# Editing an antibody against ribosomal protein uS19

How can a binder cover greasy side chains while accommodating the charges around them? That is the problem at this site on small ribosomal subunit protein uS19 from Methanospirillum hungatei JF-1, where leucines lie among arginines and glutamates. Every structure and binding outcome here comes from computation, not experiment.

Target sequence: MAKKVQKKLPRRKEEFTYHGYKIDELRAMSLEDLLPVMPSRARRKVLRGWTIGEEKLLSDIRSNGSRIRTHQRDMIILPEMIGREIEIYNGKEFIRVELQPESVFHYLGEFALTRRRVTHGSAGIGATRSSKFVPLK

Starting antibody Fv: VH: QVQLVQSGAEVKKPGASVKVSCKAFGYAFRYYDMHWVRQAPGQGLEWVGWIGRSGITTNYAQKFQGRVTMTRDTSISTAYMELSRLRSDDTAVYYCARTAFLLQILIIWGQGTMVTVSS VL: DIQMTQSPSSVSASVGDRVTIACRASESILNDLNWYQQRPGKAPQLLIYAASNLQSGVPSRFSGSGSGTDFTLTINSLQPEDFATYYCQQDYNFPLTFGGGTKLEIK

Predicted structure:
Amino acid sequence: MAKKVQKKLPRRKEEFTYHGYKIDELRAMSLEDLLPVMPSRARRKVLRGWTIGEEKLLSDIRSNGSRIRTHQRDMIILPEMIGREIEIYNGKEFIRVELQPESVFHYLGEFALTRRRVTHGSAGIGATRSSKFVPLK
Amino acid sequence: QVQLVQSGAEVKKPGASVKVSCKAFGYAFRYYDMHWVRQAPGQGLEWVGWIGRSGITTNYAQKFQGRVTMTRDTSISTAYMELSRLRSDDTAVYYCARTAFLLQILIIWGQGTMVTVSS
Amino acid sequence: DIQMTQSPSSVSASVGDRVTIACRASESILNDLNWYQQRPGKAPQLLIYAASNLQSGVPSRFSGSGSGTDFTLTINSLQPEDFATYYCQQDYNFPLTFGGGTKLEIK
């Protein structure tokens, strides 16, 4: 009996864009080009600079931590983090999340609720994608 | 206009240390990470390490761990790489390379600094 | 560490030829693969980022493709100025790693 790994998703006919940019394009943008299109909270965070804990998180992500766990709920989601799995502390436990393109420039903590309200009908969509992204916080 | 200008060539004896500087022009230095990459004569590119924009967090390739120190001084828009206990096989051109704003794509490269280690 | 295997190590081709260079990662790096051109005596220059995106100012005869572990740089209609060494490089994880290089000789 062959097992269905997952339903074949429709071919992505339309790639997510942020202000007309694909995620890969955002990854290469200069400071001057990116700041005007960033949300004000993300812009302020970047101009203020990373905390030591946030910079450590970025280094850990890039060091191929097979299981990235973090308390840095105030970290903004950068283009480089899209497609990675991160376990985010919600005050009680770590919530595993695969970061989707629509989450770019949101806070990590928006995807790890302290109280589980999650609809069970979206089991494959926990805290993730939708054509209309709704922050969990 | 955006460029990285490195210090001049160095000739060192085995066991010495070298400190290469990389001065940034034409961009807001404090918002970008810095990498160092070396190339031995006739050889390929080899990553040495990275220093985050804060100047506090670093990550070094394992073969350089314990011998390399990367620092930066935002007040003069300059990054540094110091390699100690030099050996003849450390002879290489050392490049600094600036990333994209938010990613570790190496977009702007310095001209390179030749470090020759010979007795 | 993610090993990058690049082939061929060298290639001779004539002006106007189509040249293809392959790059293989030892594990999936999604599309976090960059291509650099290095002319003799010069620093490397970015050609392609994120597998398929042309850097500003790079001629359209260069193209990149691939994802996961297998990547390709293609030069359509080779020009004399394309004589250089080409490197692939992954920026998915530290340490950043490069392929061994492909020396392109015009002949």

Binder residues are marked VH (heavy chain) or VL (light chain); unmarked residues belong to the target. Numbering is sequential along each chain.

## Step 1: VL D32F

VL Asp32 in CDR-L1 forms a salt bridge with Arg27. What does phenylalanine do in its place?

Prediction: Computed binding goes up, and the edit is kept. The ring lies against Arg27 and Glu80, and VH Ile105 gains contact with Ala28. An uncharged surface may suit this mixed patch better than an acid near Glu80.

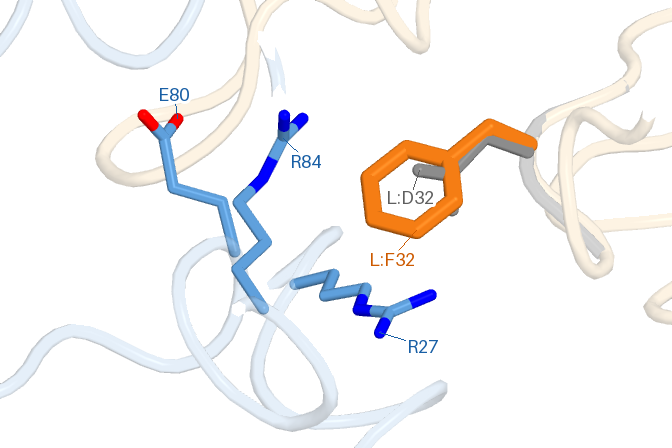
VL D32F with Arg27, Glu80 and Arg84, showing the old side chain in gray, the new in orange and target residues in blue. Here and below, any dashes link polar atoms that lie close in one sampled model; the text counts only contacts that most of the models share.

## Step 2: VL F32Y

VL Phe32 now covers Arg27 and Glu80. Does adding a hydroxyl matter?

Prediction: Computed binding holds level, so phenylalanine stays. Tyrosine still meets Arg27 and hydrogen-bonds to the Glu80 backbone, perhaps only repaying the cost of shedding water.

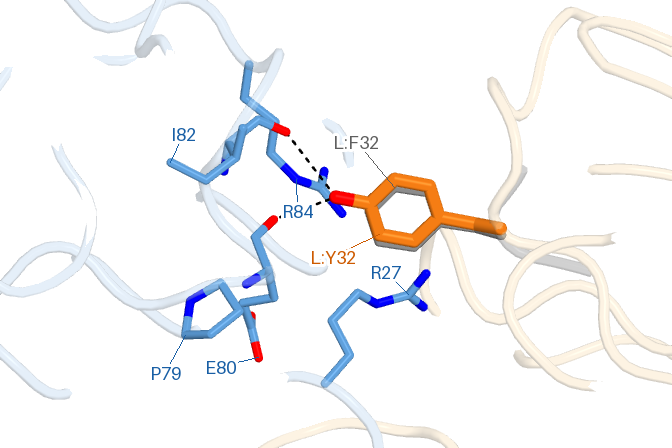
VL F32Y near Arg27 and Glu80.

## Step 3: VH R53G, VH I107Y and VL A50D

VH Arg53 in CDR-H2 contacts Val46, Trp50 and Glu55. VH Ile107 in CDR-H3 grazes Ala28, and VL Ala50 in CDR-L2 rests against Asp24. How do glycine, tyrosine and aspartate fare?

Prediction: The edits are predicted to destabilize the complex greatly and are dropped. No reliable arrangement emerges, so new contacts are unknown. Repulsion from Asp24 and loss of the arginine side chain are plausible causes, but neither is isolated.

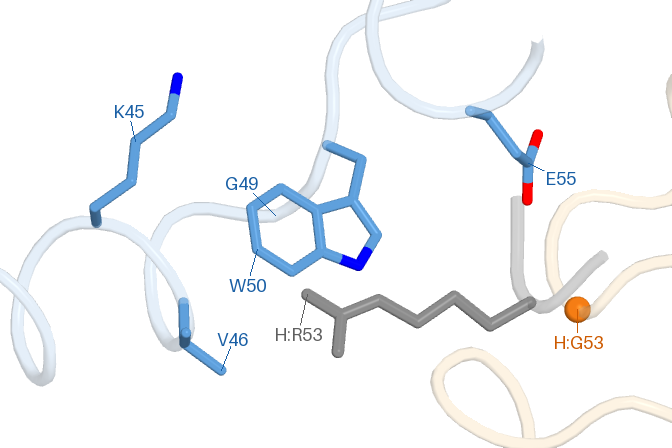
VH R53G near Val46, Trp50 and Glu55.

## Step 4: VL N93E

VL Asn93 in CDR-L3 touches Arg62 and hydrogen-bonds to Arg84. What follows from placing an acid here?

Prediction: Computed binding is about the same, and asparagine stays. Glutamate only brushes Arg62, Asn64 and Gly65, forming no salt bridge. A new backbone hydrogen bond between VH Phe101 and Met29 may offset the lost contacts.

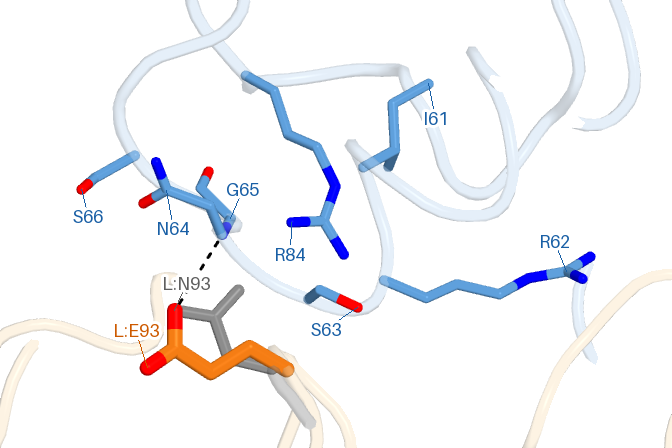
VL N93E near Arg62, Asn64, Gly65 and Arg84.

## Step 5: VL F32I

VL Phe32 presents its ring to Arg27 and Glu80. How does branched isoleucine compare?

Prediction: Little changes in computed binding, so phenylalanine remains. Isoleucine retains the Arg27 contact, while VL Asn31 loses its hydrogen bond to that residue. Uncharged bulk seems to matter more here than aromaticity.

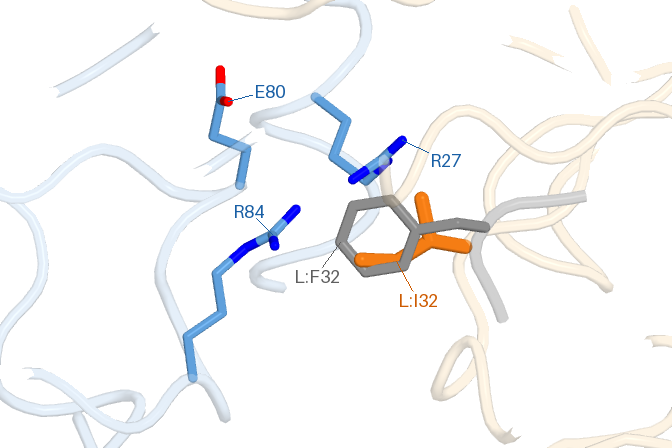
VL F32I near Arg27, Glu80 and Arg84.

## Step 6: VH T57Y

VH Thr57 in CDR-H2 touches and hydrogen-bonds to Glu55. What does the larger tyrosine do?

Prediction: Modelled stability is essentially unchanged, and threonine stays. Tyrosine leans on Glu55 and Lys56 without the hydrogen bond, and VH Trp50 loses contact with Ser59. Gains and losses may cancel.

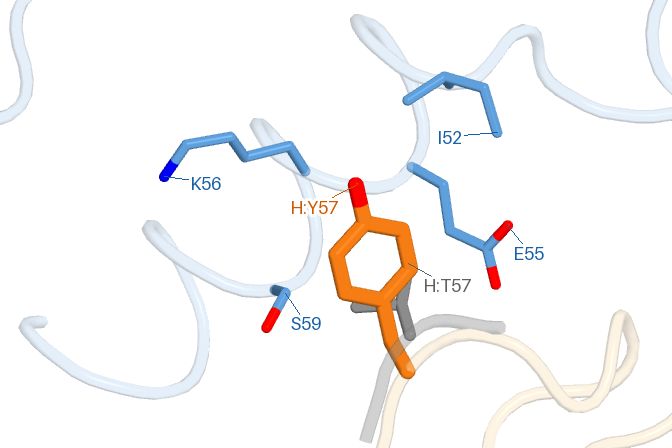
VH T57Y near Glu55, Lys56 and Ser59.

## Step 7: VL F94L

VL Phe94 in CDR-L3 lies against Arg62, and their backbones share a hydrogen bond. Does the ring matter?

Prediction: Computed binding stays level, and the edit is set aside. Leucine preserves both interactions, suggesting that neither requires a ring.

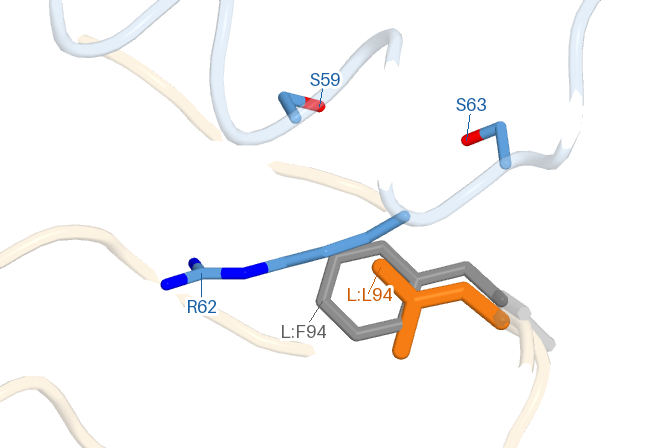
VL F94L near Ser59, Arg62 and Ser63.

## Step 8: VH A28F, VH G52Y and VH L102K

VH Ala28 in CDR-H1 skims Leu31, and VH Gly52 in CDR-H2 skims Glu55. VH Leu102 in CDR-H3 nestles among Leu34, Leu78 and Phe105. What happens with two added rings and a lysine?

Prediction: Computed binding goes down sharply, and the edits are discarded. VH Phe28 reaches Glu32, VH Tyr52 hydrogen-bonds to Glu55, and VH Lys102 forms a salt bridge with Glu80 but leaves Leu34 and Phe105. Abandoning that hydrophobic patch may be costly, though either ring could also contribute.

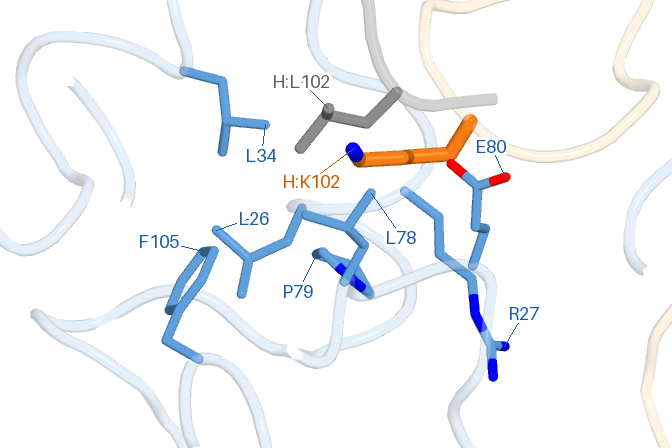
VH L102K near Leu34, Leu78, Glu80 and Phe105.

## Step 9: VL N93G

VL Asn93 contacts Arg62 and Arg84. What if its side chain is removed?

Prediction: Computed binding hardly moves, so asparagine remains. Glycine only grazes Arg62, while the backbone bond between VH Phe101 and Met29 appears again. The asparagine's hydrogen bond to Arg84 seems dispensable.

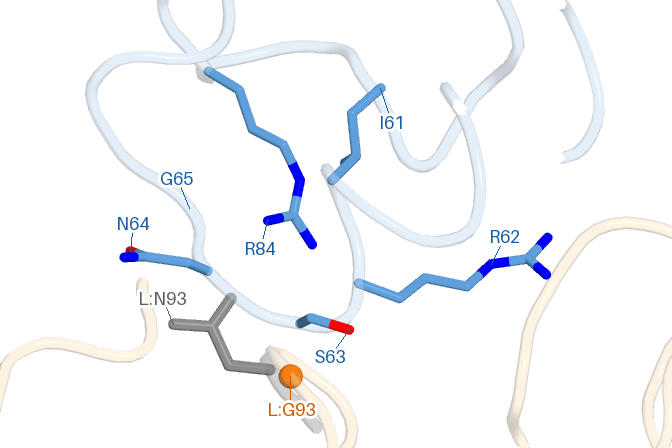
VL N93G near Arg62 and Arg84.

## Step 10: VH F101M, VL Y92H and VL F94Y

VH Phe101 in CDR-H3 sits against Ser30, Leu31, Leu34 and Val46. In CDR-L3, VL Tyr92 meets Arg84 and VL Phe94 meets Arg62. How do methionine, histidine and tyrosine compare?

Prediction: The set leaves modelled stability about the same and is not kept. Methionine retains Leu31 and Val46, histidine keeps only the backbone bond to Arg84, and tyrosine adds a hydrogen bond to Arg62. New polar contacts may balance the reduced packing.

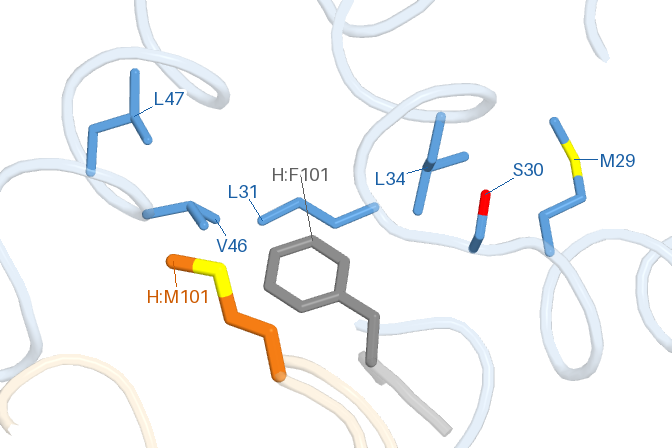
VH F101M near Leu31, Leu34 and Val46.

## Step 11: VH Y32K, VH F101M and VL F94K

VH Tyr32 in CDR-H1 touches Leu31 and hydrogen-bonds to its backbone. VH Phe101 shares that patch, and VL Phe94 lies against Arg62. What does methionine do alongside two lysines?

Prediction: Computed binding goes down steeply, and the edits are dropped. The binder cannot be placed with confidence. Since step 10 tolerates the methionine, suspicion falls on the lysines, which would bring positive charge near greasy Leu31 and positive Arg62.

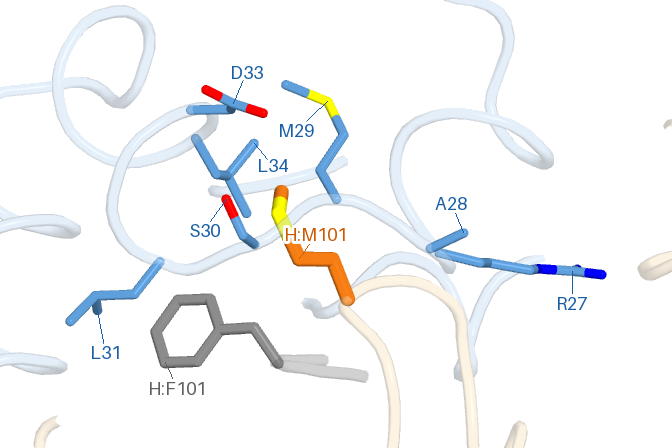
VH F101M near Leu31 and Leu34, with the variant laid onto the earlier design's pose.

## Step 12: VL N93V

VL Asn93 still touches Arg62 and hydrogen-bonds to Arg84. How does nonpolar valine fare?

Prediction: Valine is predicted to stabilize the complex and joins the best design so far. It fits against Arg62 and Asn64, while VL Phe32 gains Arg84. This packing is a likelier cause than the returning backbone bond from VH Phe101 to Met29, which also accompanies glutamate and glycine.

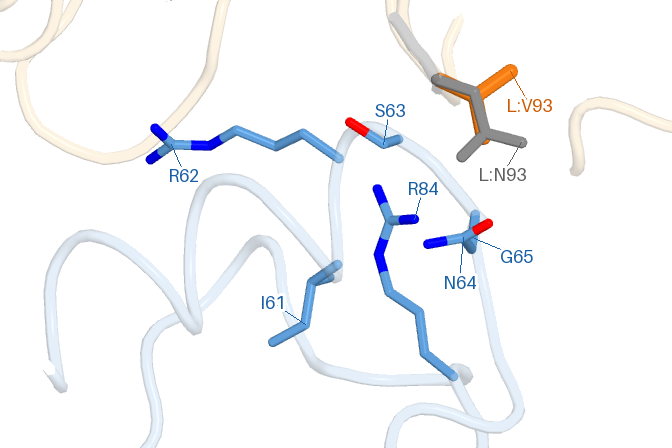
VL N93V near Arg62, Asn64 and Arg84.

## Step 13: VH G52S

VH Gly52 makes only faint contact with Glu55. What does a small polar side chain change?

Prediction: Computed binding goes up, and serine is carried forward. Its contact with Glu55 remains faint, although VH Leu103 gains Pro79. These contacts do not clearly explain the gain.

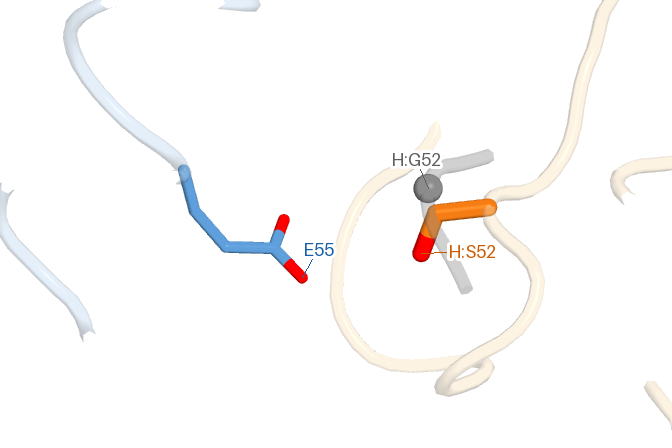
VH G52S near Glu55.

## Step 14: VH L103S, VL V93G and VL L96Y

VH Leu103 in CDR-H3 touches Arg27, Pro79 and Glu80. In CDR-L3, VL Val93 meets Arg62, Ser63 and Asn64, while VL Leu96 has no consistent target contact. What comes of shrinking the first two and enlarging the third?

Prediction: Together the edits are predicted to stabilize the complex, and all are kept. VH Ser103 hydrogen-bonds to the Arg27 backbone, while VL Gly93 and VL Tyr96 brush Arg62. Elsewhere, VL Asp91 forms a salt bridge with Arg27, VH Ser52 hydrogen-bonds to Glu55, and VH Leu102 reaches Met38. The loops may settle in a way that outweighs losing the valine, but no single edit can be credited.

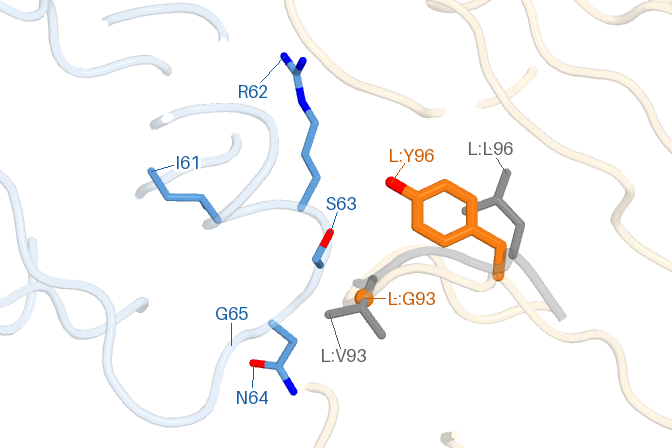
VL V93G and VL L96Y near Arg62, Ser63 and Asn64.

## Step 15: VH T57G

VH Thr57 hydrogen-bonds to Glu55. What happens without its side chain?

Prediction: Computed binding holds steady, and threonine stays. Glycine scarcely reaches Glu55, whose other partners in CDR-H2 probably suffice.

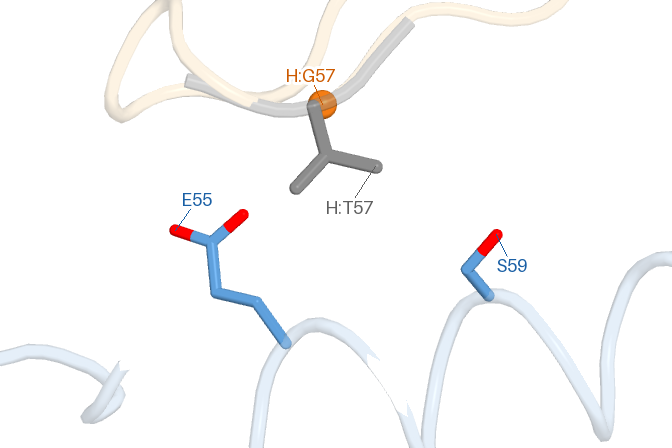
VH T57G near Glu55 and Ser59.

## Step 16: VH L102Y

VH Leu102 sits among Leu34, Met38, Val46 and Leu78. How does this patch receive tyrosine?

Prediction: Modelled stability is much the same, so leucine remains. Tyrosine trades Val46 for Pro79 and Phe105 and adds a backbone hydrogen bond with Glu80. Lost CDR-H1 packing against Leu31 and Leu47 may offset those gains.

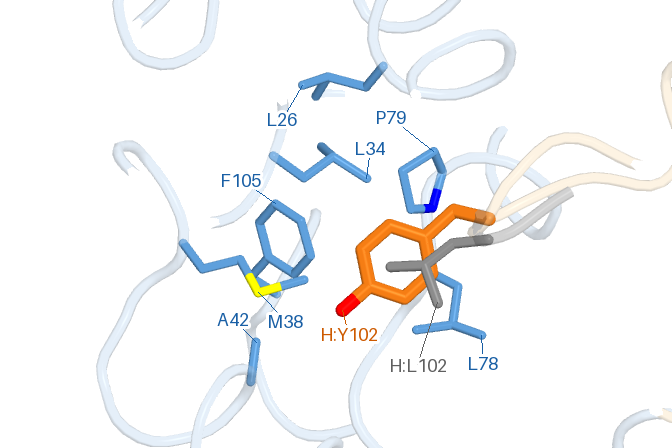
VH L102Y near Leu34, Met38, Leu78 and Phe105.

## The best design

The design from step 14 is the overall best, with computed binding far above the start. It carries VH G52S, VH L103S, VL D32F, VL N93G and VL L96Y.

Final sequence: VH: QVQLVQSGAEVKKPGASVKVSCKAFGYAFRYYDMHWVRQAPGQGLEWVGWISRSGITTNYAQKFQGRVTMTRDTSISTAYMELSRLRSDDTAVYYCARTAFLSQILIIWGQGTMVTVSS VL: DIQMTQSPSSVSASVGDRVTIACRASESILNFLNWYQQRPGKAPQLLIYAASNLQSGVPSRFSGSGSGTDFTLTINSLQPEDFATYYCQQDYGFPYTFGGGTKLEIK

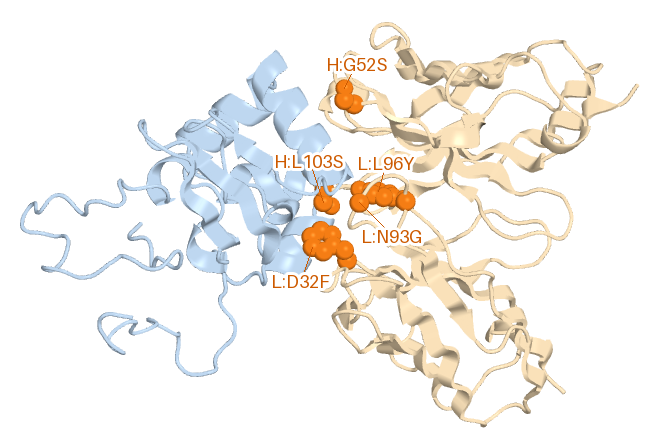
The final complex, with the target pale blue, the binder pale orange and side chains that differ from the start as orange spheres.

## What this target wants

The predictions favor a hydrophobic center, with VH Phe101 and VH Leu102 covering Leu31, Leu34, Met38, Val46 and Leu78, flanked by VH Tyr31 and VH Tyr32. Tyrosine also serves at VH 102. VL 32 prefers uncharged bulk against Arg27, and VL 94 accepts phenylalanine or leucine while its backbone bonds to Arg62.

Around that center, the favored design uses small hydroxyl side chains: VH Ser52 and VH Ser54 at Glu55, and VH Ser103 at the Arg27 backbone. VL Asp91 and VH Asp33 pair with Arg27 and Arg62, respectively. VH 57 is permissive, while the choice at VL 93 seems to depend on accompanying edits.

The predictions argue against aspartate at VL 32. Less certainly, because these edits come in groups, they discourage lysine at VH 32, VH 102 or VL 94, an acid at VL 50, glycine at VH 53, and large rings at VH 28 or VH 52.